# Minibinder design against Delphacidae peptidyl-tRNA hydrolase

The target is peptidyl-tRNA hydrolase from Delphacidae.

Target sequence: MENYTAFLAGVAIGITTSLLVKGNRVKDIKCLFDIVLNKRDSCKMVFVVRNDLGMTKGKIAAQCSHAAIMCYDKAVNQAPEILRRWNHEGQAKIVLKLDGGEKELQKIVDKATSLNIINMTVRDAGLTEVPRGTVTVLGIGPAPARLIDLASGHLKLM

Starting binder: GAQERKEIRQEIKELKAMYKEARDMNEEYYELTVARIRDDHGDEEPEIRDALIARALAYYLEDKADNKAIYDTFMAQFQAELAAA

Backbone model:
Amino acid sequence: MENYTAFLAGVAIGITTSLLVKGNRVKDIKCLFDIVLNKRDSCKMVFVVRNDLGMTKGKIAAQCSHAAIMCYDKAVNQAPEILRRWNHEGQAKIVLKLDGGEKELQKIVDKATSLNIINMTVRDAGLTEVPRGTVTVLGIGPAPARLIDLASGHLKLM
Amino acid sequence: GAQERKEIRQEIKELKAMYKEARDMNEEYYELTVARIRDDHGDEEPEIRDALIARALAYYLEDKADNKAIYDTFMAQFQAELAAA
Repeated sequence: MENYTAFLAGVAIGITTSLLVKGNRVKDIKCLFDIVLNKRDSCKMVFVVRNDLGMTKGKIAAQCSHAAIMCYDKAVNQAPEILRRWNHEGQAKIVLKLDGGEKELQKIVDKATSLNIINMTVRDAGLTEVPRGTVTVLGIGPAPARLIDLASGHLKLM
Repeated sequence: GAQERKEIRQEIKELKAMYKEARDMNEEYYELTVARIRDDHGDEEPEIRDALIARALAYYLEDKADNKAIYDTFMAQFQAELAAA
């Protein structure tokens, strides 16, 4: 942790002398706030499972797999640096349960969207356990863990 | 000139918004972390609970100070530029 003291001094000096590029300096400042946000965090992806639907374990696994692919595909274009970090760090995936219905799930979607985190809903294709088009799983990320936790950290593990 | 001052005032507005967001996220994350710790290590594990909360508080305070240092540095720079424009 001694490097955090040197890091803080370097950030303060760097802000005034080298990081403020004319025409882009608001973006450079945003980057410094992001450094503080992410300095202790690795990236993760989470799956919010509709526990109220009573899906079988195999169904949950398949739906989470769909969510992971959907989030990955979106991240290739929308968050390539985060995706590279997550891939390098071991592609951590966490499965959470939601005991509420679609209204409570939508609150999590709205929060993730407001934080600019990739989020993808999986809808059932009309299998016998749930009605066609039912939202079964919400995938969130990959993203730094703090951002993920702000959206879904109140939920329990499955 | 006038255009230069307008651009600096817009940058100040954006800095204030970014700082508020950083503060709000830091506070929300701290509250969430403490709630998780209490849920995971209730009264039956008070020494572990208290140690983890103390660490969460230390990280919260460190990030609060870092965010304020970024804000104060750039606000001072922008205010000086505004006065000179």

However believable they seem, all structures and binding effects here are computed, not measured.

## Helix 2 and the inner face of helix 1

Round 1 tests A69L+Q77M, and predicted binding is unchanged. Both positions lie on the binder's helix 2. Ala69 has no lasting contact, and leucine only grazes the target's Ala9. Gln77 brushes target Leu20, whereas methionine packs against Thr16. Binder Leu32 also loses target His154. The starting design remains the reference, the best design so far.

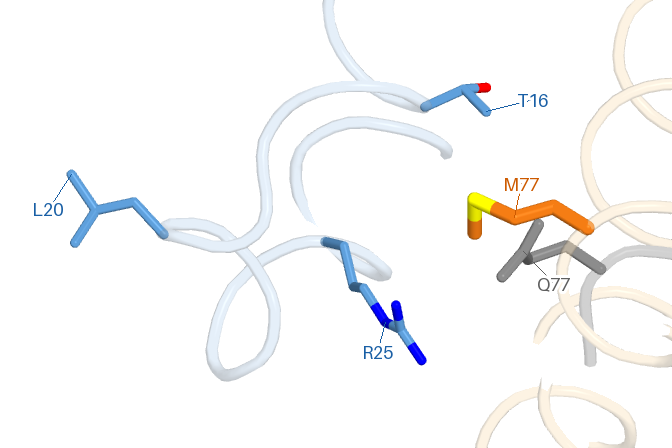
Q77M near target Thr16, Leu20 and Arg25, with the old side chain gray, the new one orange and target residues blue. In every panel, a dashed line is a polar contact in that particular model; some don't hold up in repeat predictions, and the text doesn't count them.

T73F, in round 2, leaves predicted affinity about level. Threonine makes no stable contact, while the larger ring reaches the target's Ile15. The neighboring binder residue Phe74 loses target Leu20, so one hydrophobic contact may simply replace another. The swap is not kept.

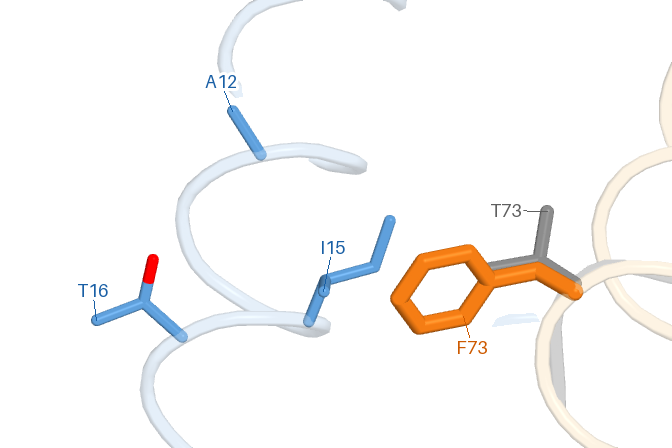
T73F with target Ala12, Ile15 and Thr16.

Round 3 brings Y59H and no real change in predicted binding. Either ring lies against the target's loop residue Arg40, suggesting that tyrosine's extra size is dispensable. Binder Phe74 again loses target Leu20, and the reference stands.

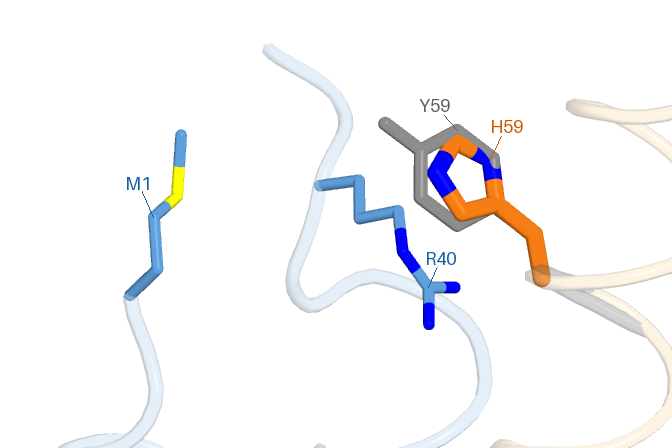
Y59H with target Met1 and Arg40.

With Y19M+F74I in round 4, predicted affinity holds steady. On helix 1, methionine covers the target's Phe33 as tyrosine does. Phe74 spans target Leu20, Ile29 and Leu32, but isoleucine retains only Ile29. Binder Thr73 and Gln77 pick up target Ala12 and Thr16, perhaps compensating, while binder Leu32 loses His154. Neither swap is adopted.

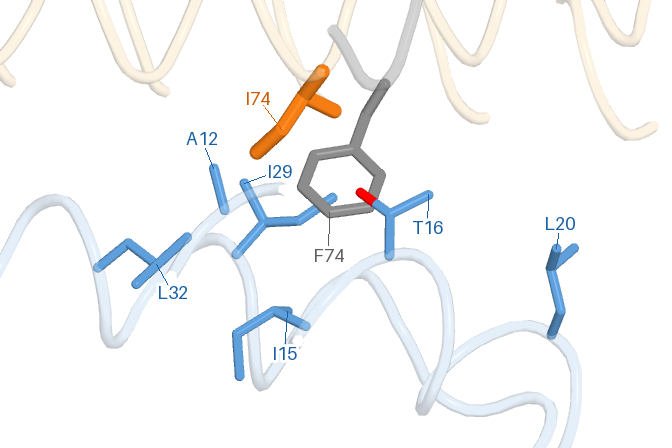
F74I with target Ala12, Ile15, Thr16, Leu20, Ile29 and Leu32.

Round 5, I12M, makes no appreciable difference to predicted binding. Neither side chain at this helix 1 position engages the target, which probably explains the result. Ile12 stays.

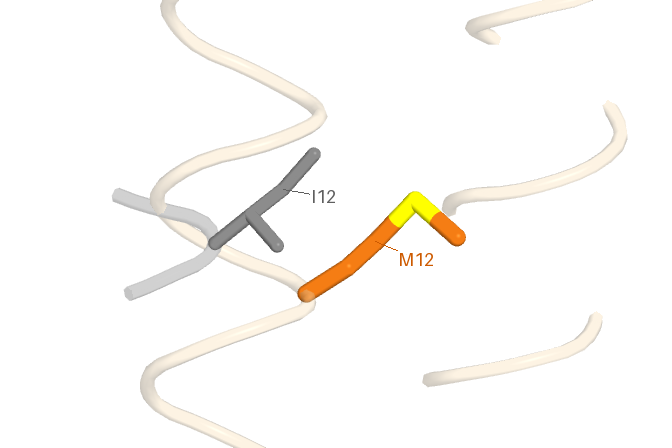
I12M, with no target residue close enough to draw.

Predicted affinity is also unmoved by F78L in round 6. Phenylalanine rests on the target's Arg25 and Ile29, whereas leucine just skims Arg25. Binder Tyr29 gains target Leu150, while binder Glu11 and Leu32 lose their packing on Arg25 and His154. The ring appears replaceable, but the reference keeps it.

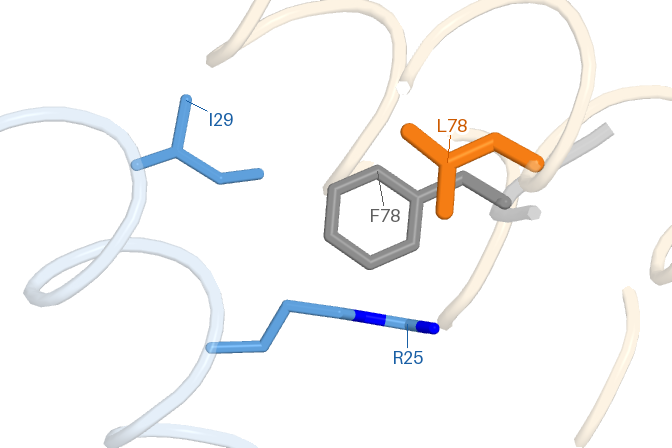
F78L with target Arg25 and Ile29.

## Helix 1 at the target's C-terminal end, and position 77

Round 7 makes the swap M25I, and predicted affinity is higher. Met25, on helix 1, lies against the target's Leu115 and Leu150; isoleucine meets Leu147 instead. Binder Tyr29 and Leu32 now both pack on Leu150, with Leu32 leaving Gly153 and His154. The shorter, branched side chain plausibly lets helix 1 settle more snugly on these leucines. This design becomes the reference.

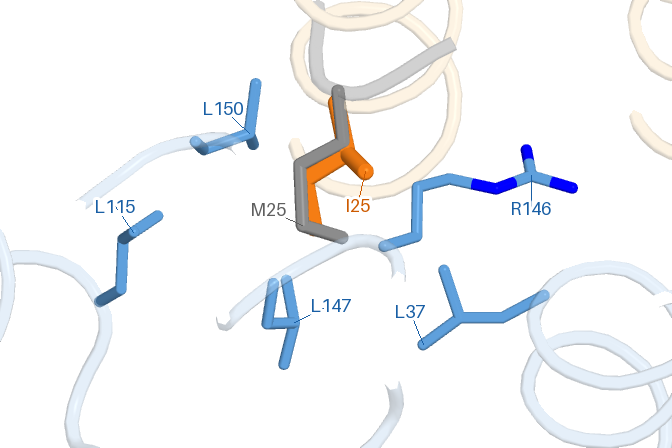
M25I with target Leu37, Leu115, Arg146, Leu147 and Leu150.

Q77M returns alone in round 8, with predicted binding essentially the same. Glutamine's glancing contact with target Leu20 becomes an equally faint one with Arg25. The Thr16 packing of round 1 does not recur, so methionine seems to have no settled site here. Gln77 stays.

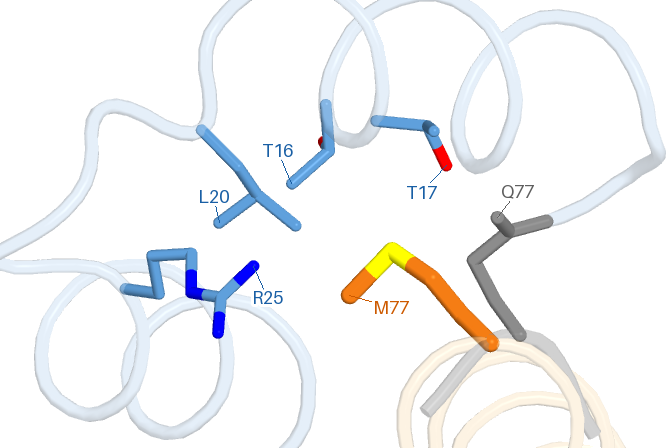
Q77M with target Thr16, Thr17, Leu20 and Arg25.

In round 9, R36K has no clear effect on predicted affinity. The binder's Arg36 forms a salt bridge with target Asp149 and leans on Gly153. Lysine keeps the charge but loses the bridge and only grazes Gly153, suggesting that this pairing contributes little. The swap is set aside.

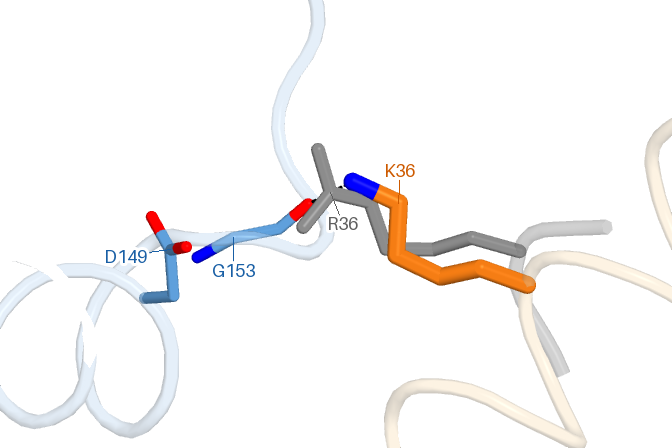
R36K with target Asp149 and Gly153.

Round 10 combines E28W+R36K, and predicted binding is sharply reduced. Binder Glu28 pairs with the target's Lys111 and packs on Leu150; tryptophan holds neither contact, and Lys36 also has no steady partner. Binder Ile25 shifts from target Leu147 to Leu37, and Tyr29 loses Asp149 and Leu150.

Since R36K alone is tolerated on this reference, E28W is the likely cause, though the swaps may interact. A bulky, uncharged ring cannot make the salt bridge and may unseat this stretch of helix. Both swaps are dropped.

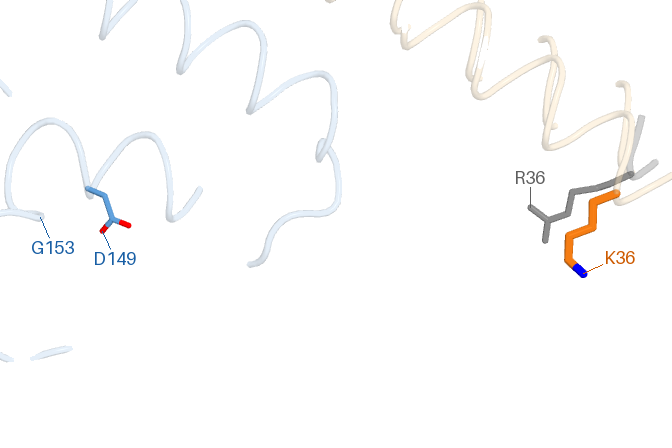
R36K, made together with E28W, with target Asp149 and Gly153.

## The middle of helix 2

D66G, in round 11, leaves predicted binding where it was. Asp66 packs on the target's Val36 and forms a salt bridge with Lys39, while glycine merely brushes Leu8 and Val36. Binder Glu62 and Asp63 are also placed to pair with Lys39, which may cushion the loss. The reference retains Asp66.

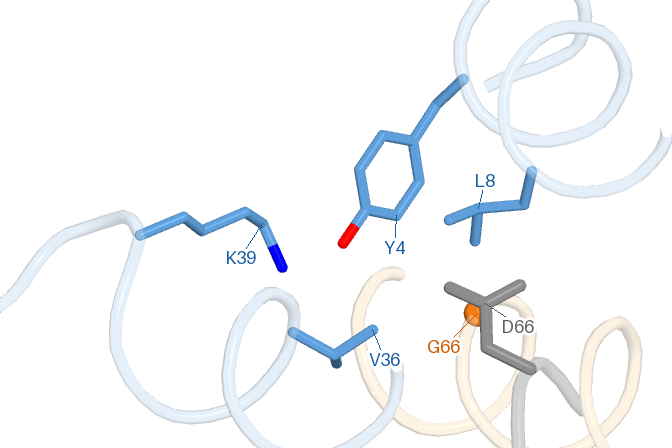
D66G with target Tyr4, Leu8, Val36 and Lys39.

Round 12 shortens a side chain with I70V, and predicted affinity is comparable. Valine still reaches the target's Leu32 and Phe33, so either branched residue seems sufficient. Binder Asp66 gains hydrogen bonding to target Thr5, and Asn67 gains packing on Val36, without evident benefit. Ile70 stays.

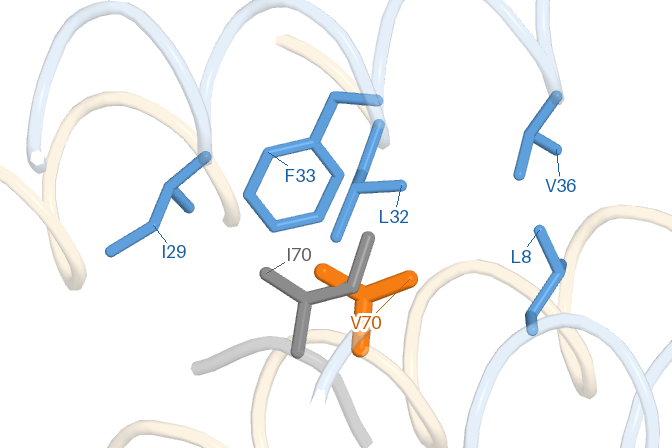
I70V with target Leu8, Ile29, Leu32, Phe33 and Val36.

## Around target Leu150 and the N-terminal segment

For L32F+T73F in round 13, predicted binding is improved. The binder's Leu32 packs on target Asp149 and Leu150, and phenylalanine keeps both while extending to Gly153. A flat ring may fit well where glycine leaves the backbone exposed. On helix 2, a faint contact between Thr73 and target Thr16 gives way to Phe73 packing on Ile15.

T73F alone is neutral in round 2, which hints at L32F, but that test uses a different reference and L32F is never tried alone. The credit belongs to the pair, and both enter the reference.

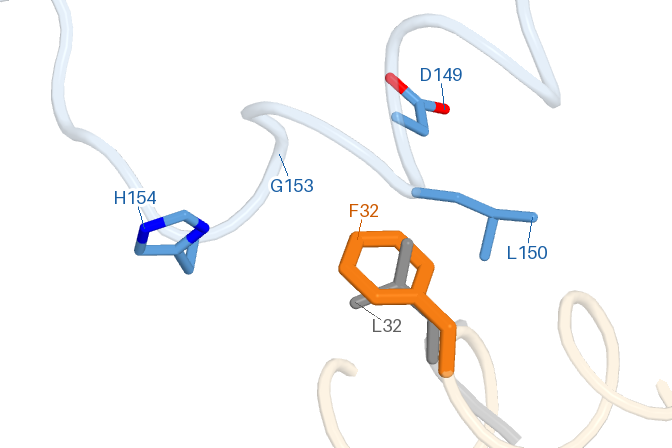
L32F with target Asp149, Leu150, Gly153 and His154.

Predicted affinity is lower with E28D+F73H in round 14. Aspartate keeps the charge and the contact with target Leu150 but loses the Lys111 salt bridge, probably because it is shorter. Histidine leaves target Ile15, packing on Ile13 and hydrogen bonding to Thr17. Binder Tyr29 loses Asp149 and Phe32 loses Leu150, while Glu62 and Phe74 gain target Thr5 and Leu20. The result echoes round 10 at position 28, but either swap could be responsible. Neither is kept.

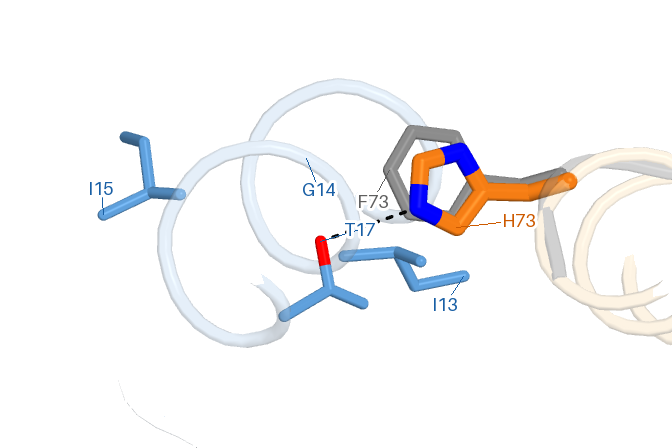
F73H with target Ile13, Gly14, Ile15 and Thr17.

Round 15 tries E31K+A69L, and predicted binding shows little change. Position 31 on helix 1 has no lasting target contact with either charge, and Leu69 again only skims target Ala9. Binder Phe32 loses target Leu150 at no apparent cost. The reference is unaltered.

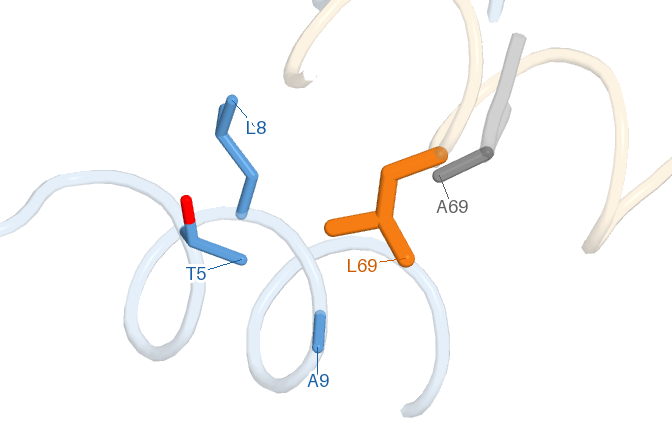
A69L with target Thr5, Leu8 and Ala9.

## What the target wants from a binder

The best design is that of round 13, carrying M25I+L32F+T73F. Its predicted affinity is far higher than the starting binder's, and its interface is modelled with confidence.

Final binder: GAQERKEIRQEIKELKAMYKEARDINEEYYEFTVARIRDDHGDEEPEIRDALIARALAYYLEDKADNKAIYDFFMAQFQAELAAA

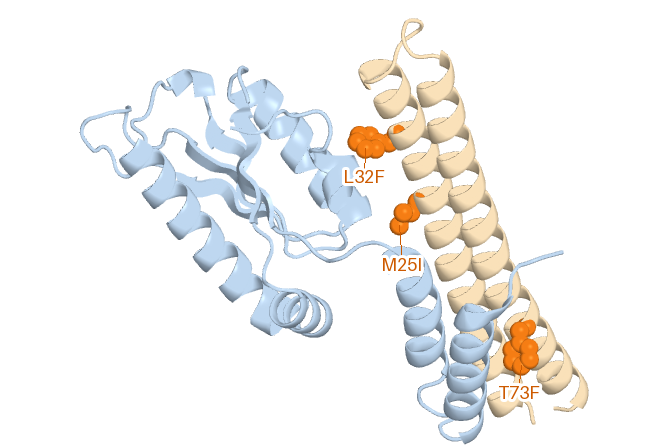
The final complex, with the target pale blue, the binder pale orange and side chains that differ from the start as orange spheres.

The predictions favor close hydrophobic packing around the target's Leu147 and Leu150, with a branched isoleucine at binder position 25 and Tyr29 beside it. They also favor phenylalanines at 32 and 73, supported as a pair, facing target Leu150 and Gly153 at one site and Ile15 at the other. Position 28 appears to need glutamate's charge and reach toward target Lys111. Tryptophan or aspartate there is best avoided, although each is tested only alongside another swap.

The modelled hydrophobic core places binder Leu15, Met18, Tyr19, Ala22, Ile70, Phe74 and Phe78 over target Ile29, Leu32 and Phe33. Smaller nonpolar residues are tolerated at 19, 70, 74 and 78 in the variants tried. Acidic residues match the basic rim: binder Glu11 and Glu81 meet target Arg25, while Glu62, Asp63 and Asp66 serve the Lys39 and Arg40 loop. Of these, only Asp66 is tested, and it seems dispensable. The swaps at binder positions 12, 31, 36, 59, 69 and 77 offer no predicted gain.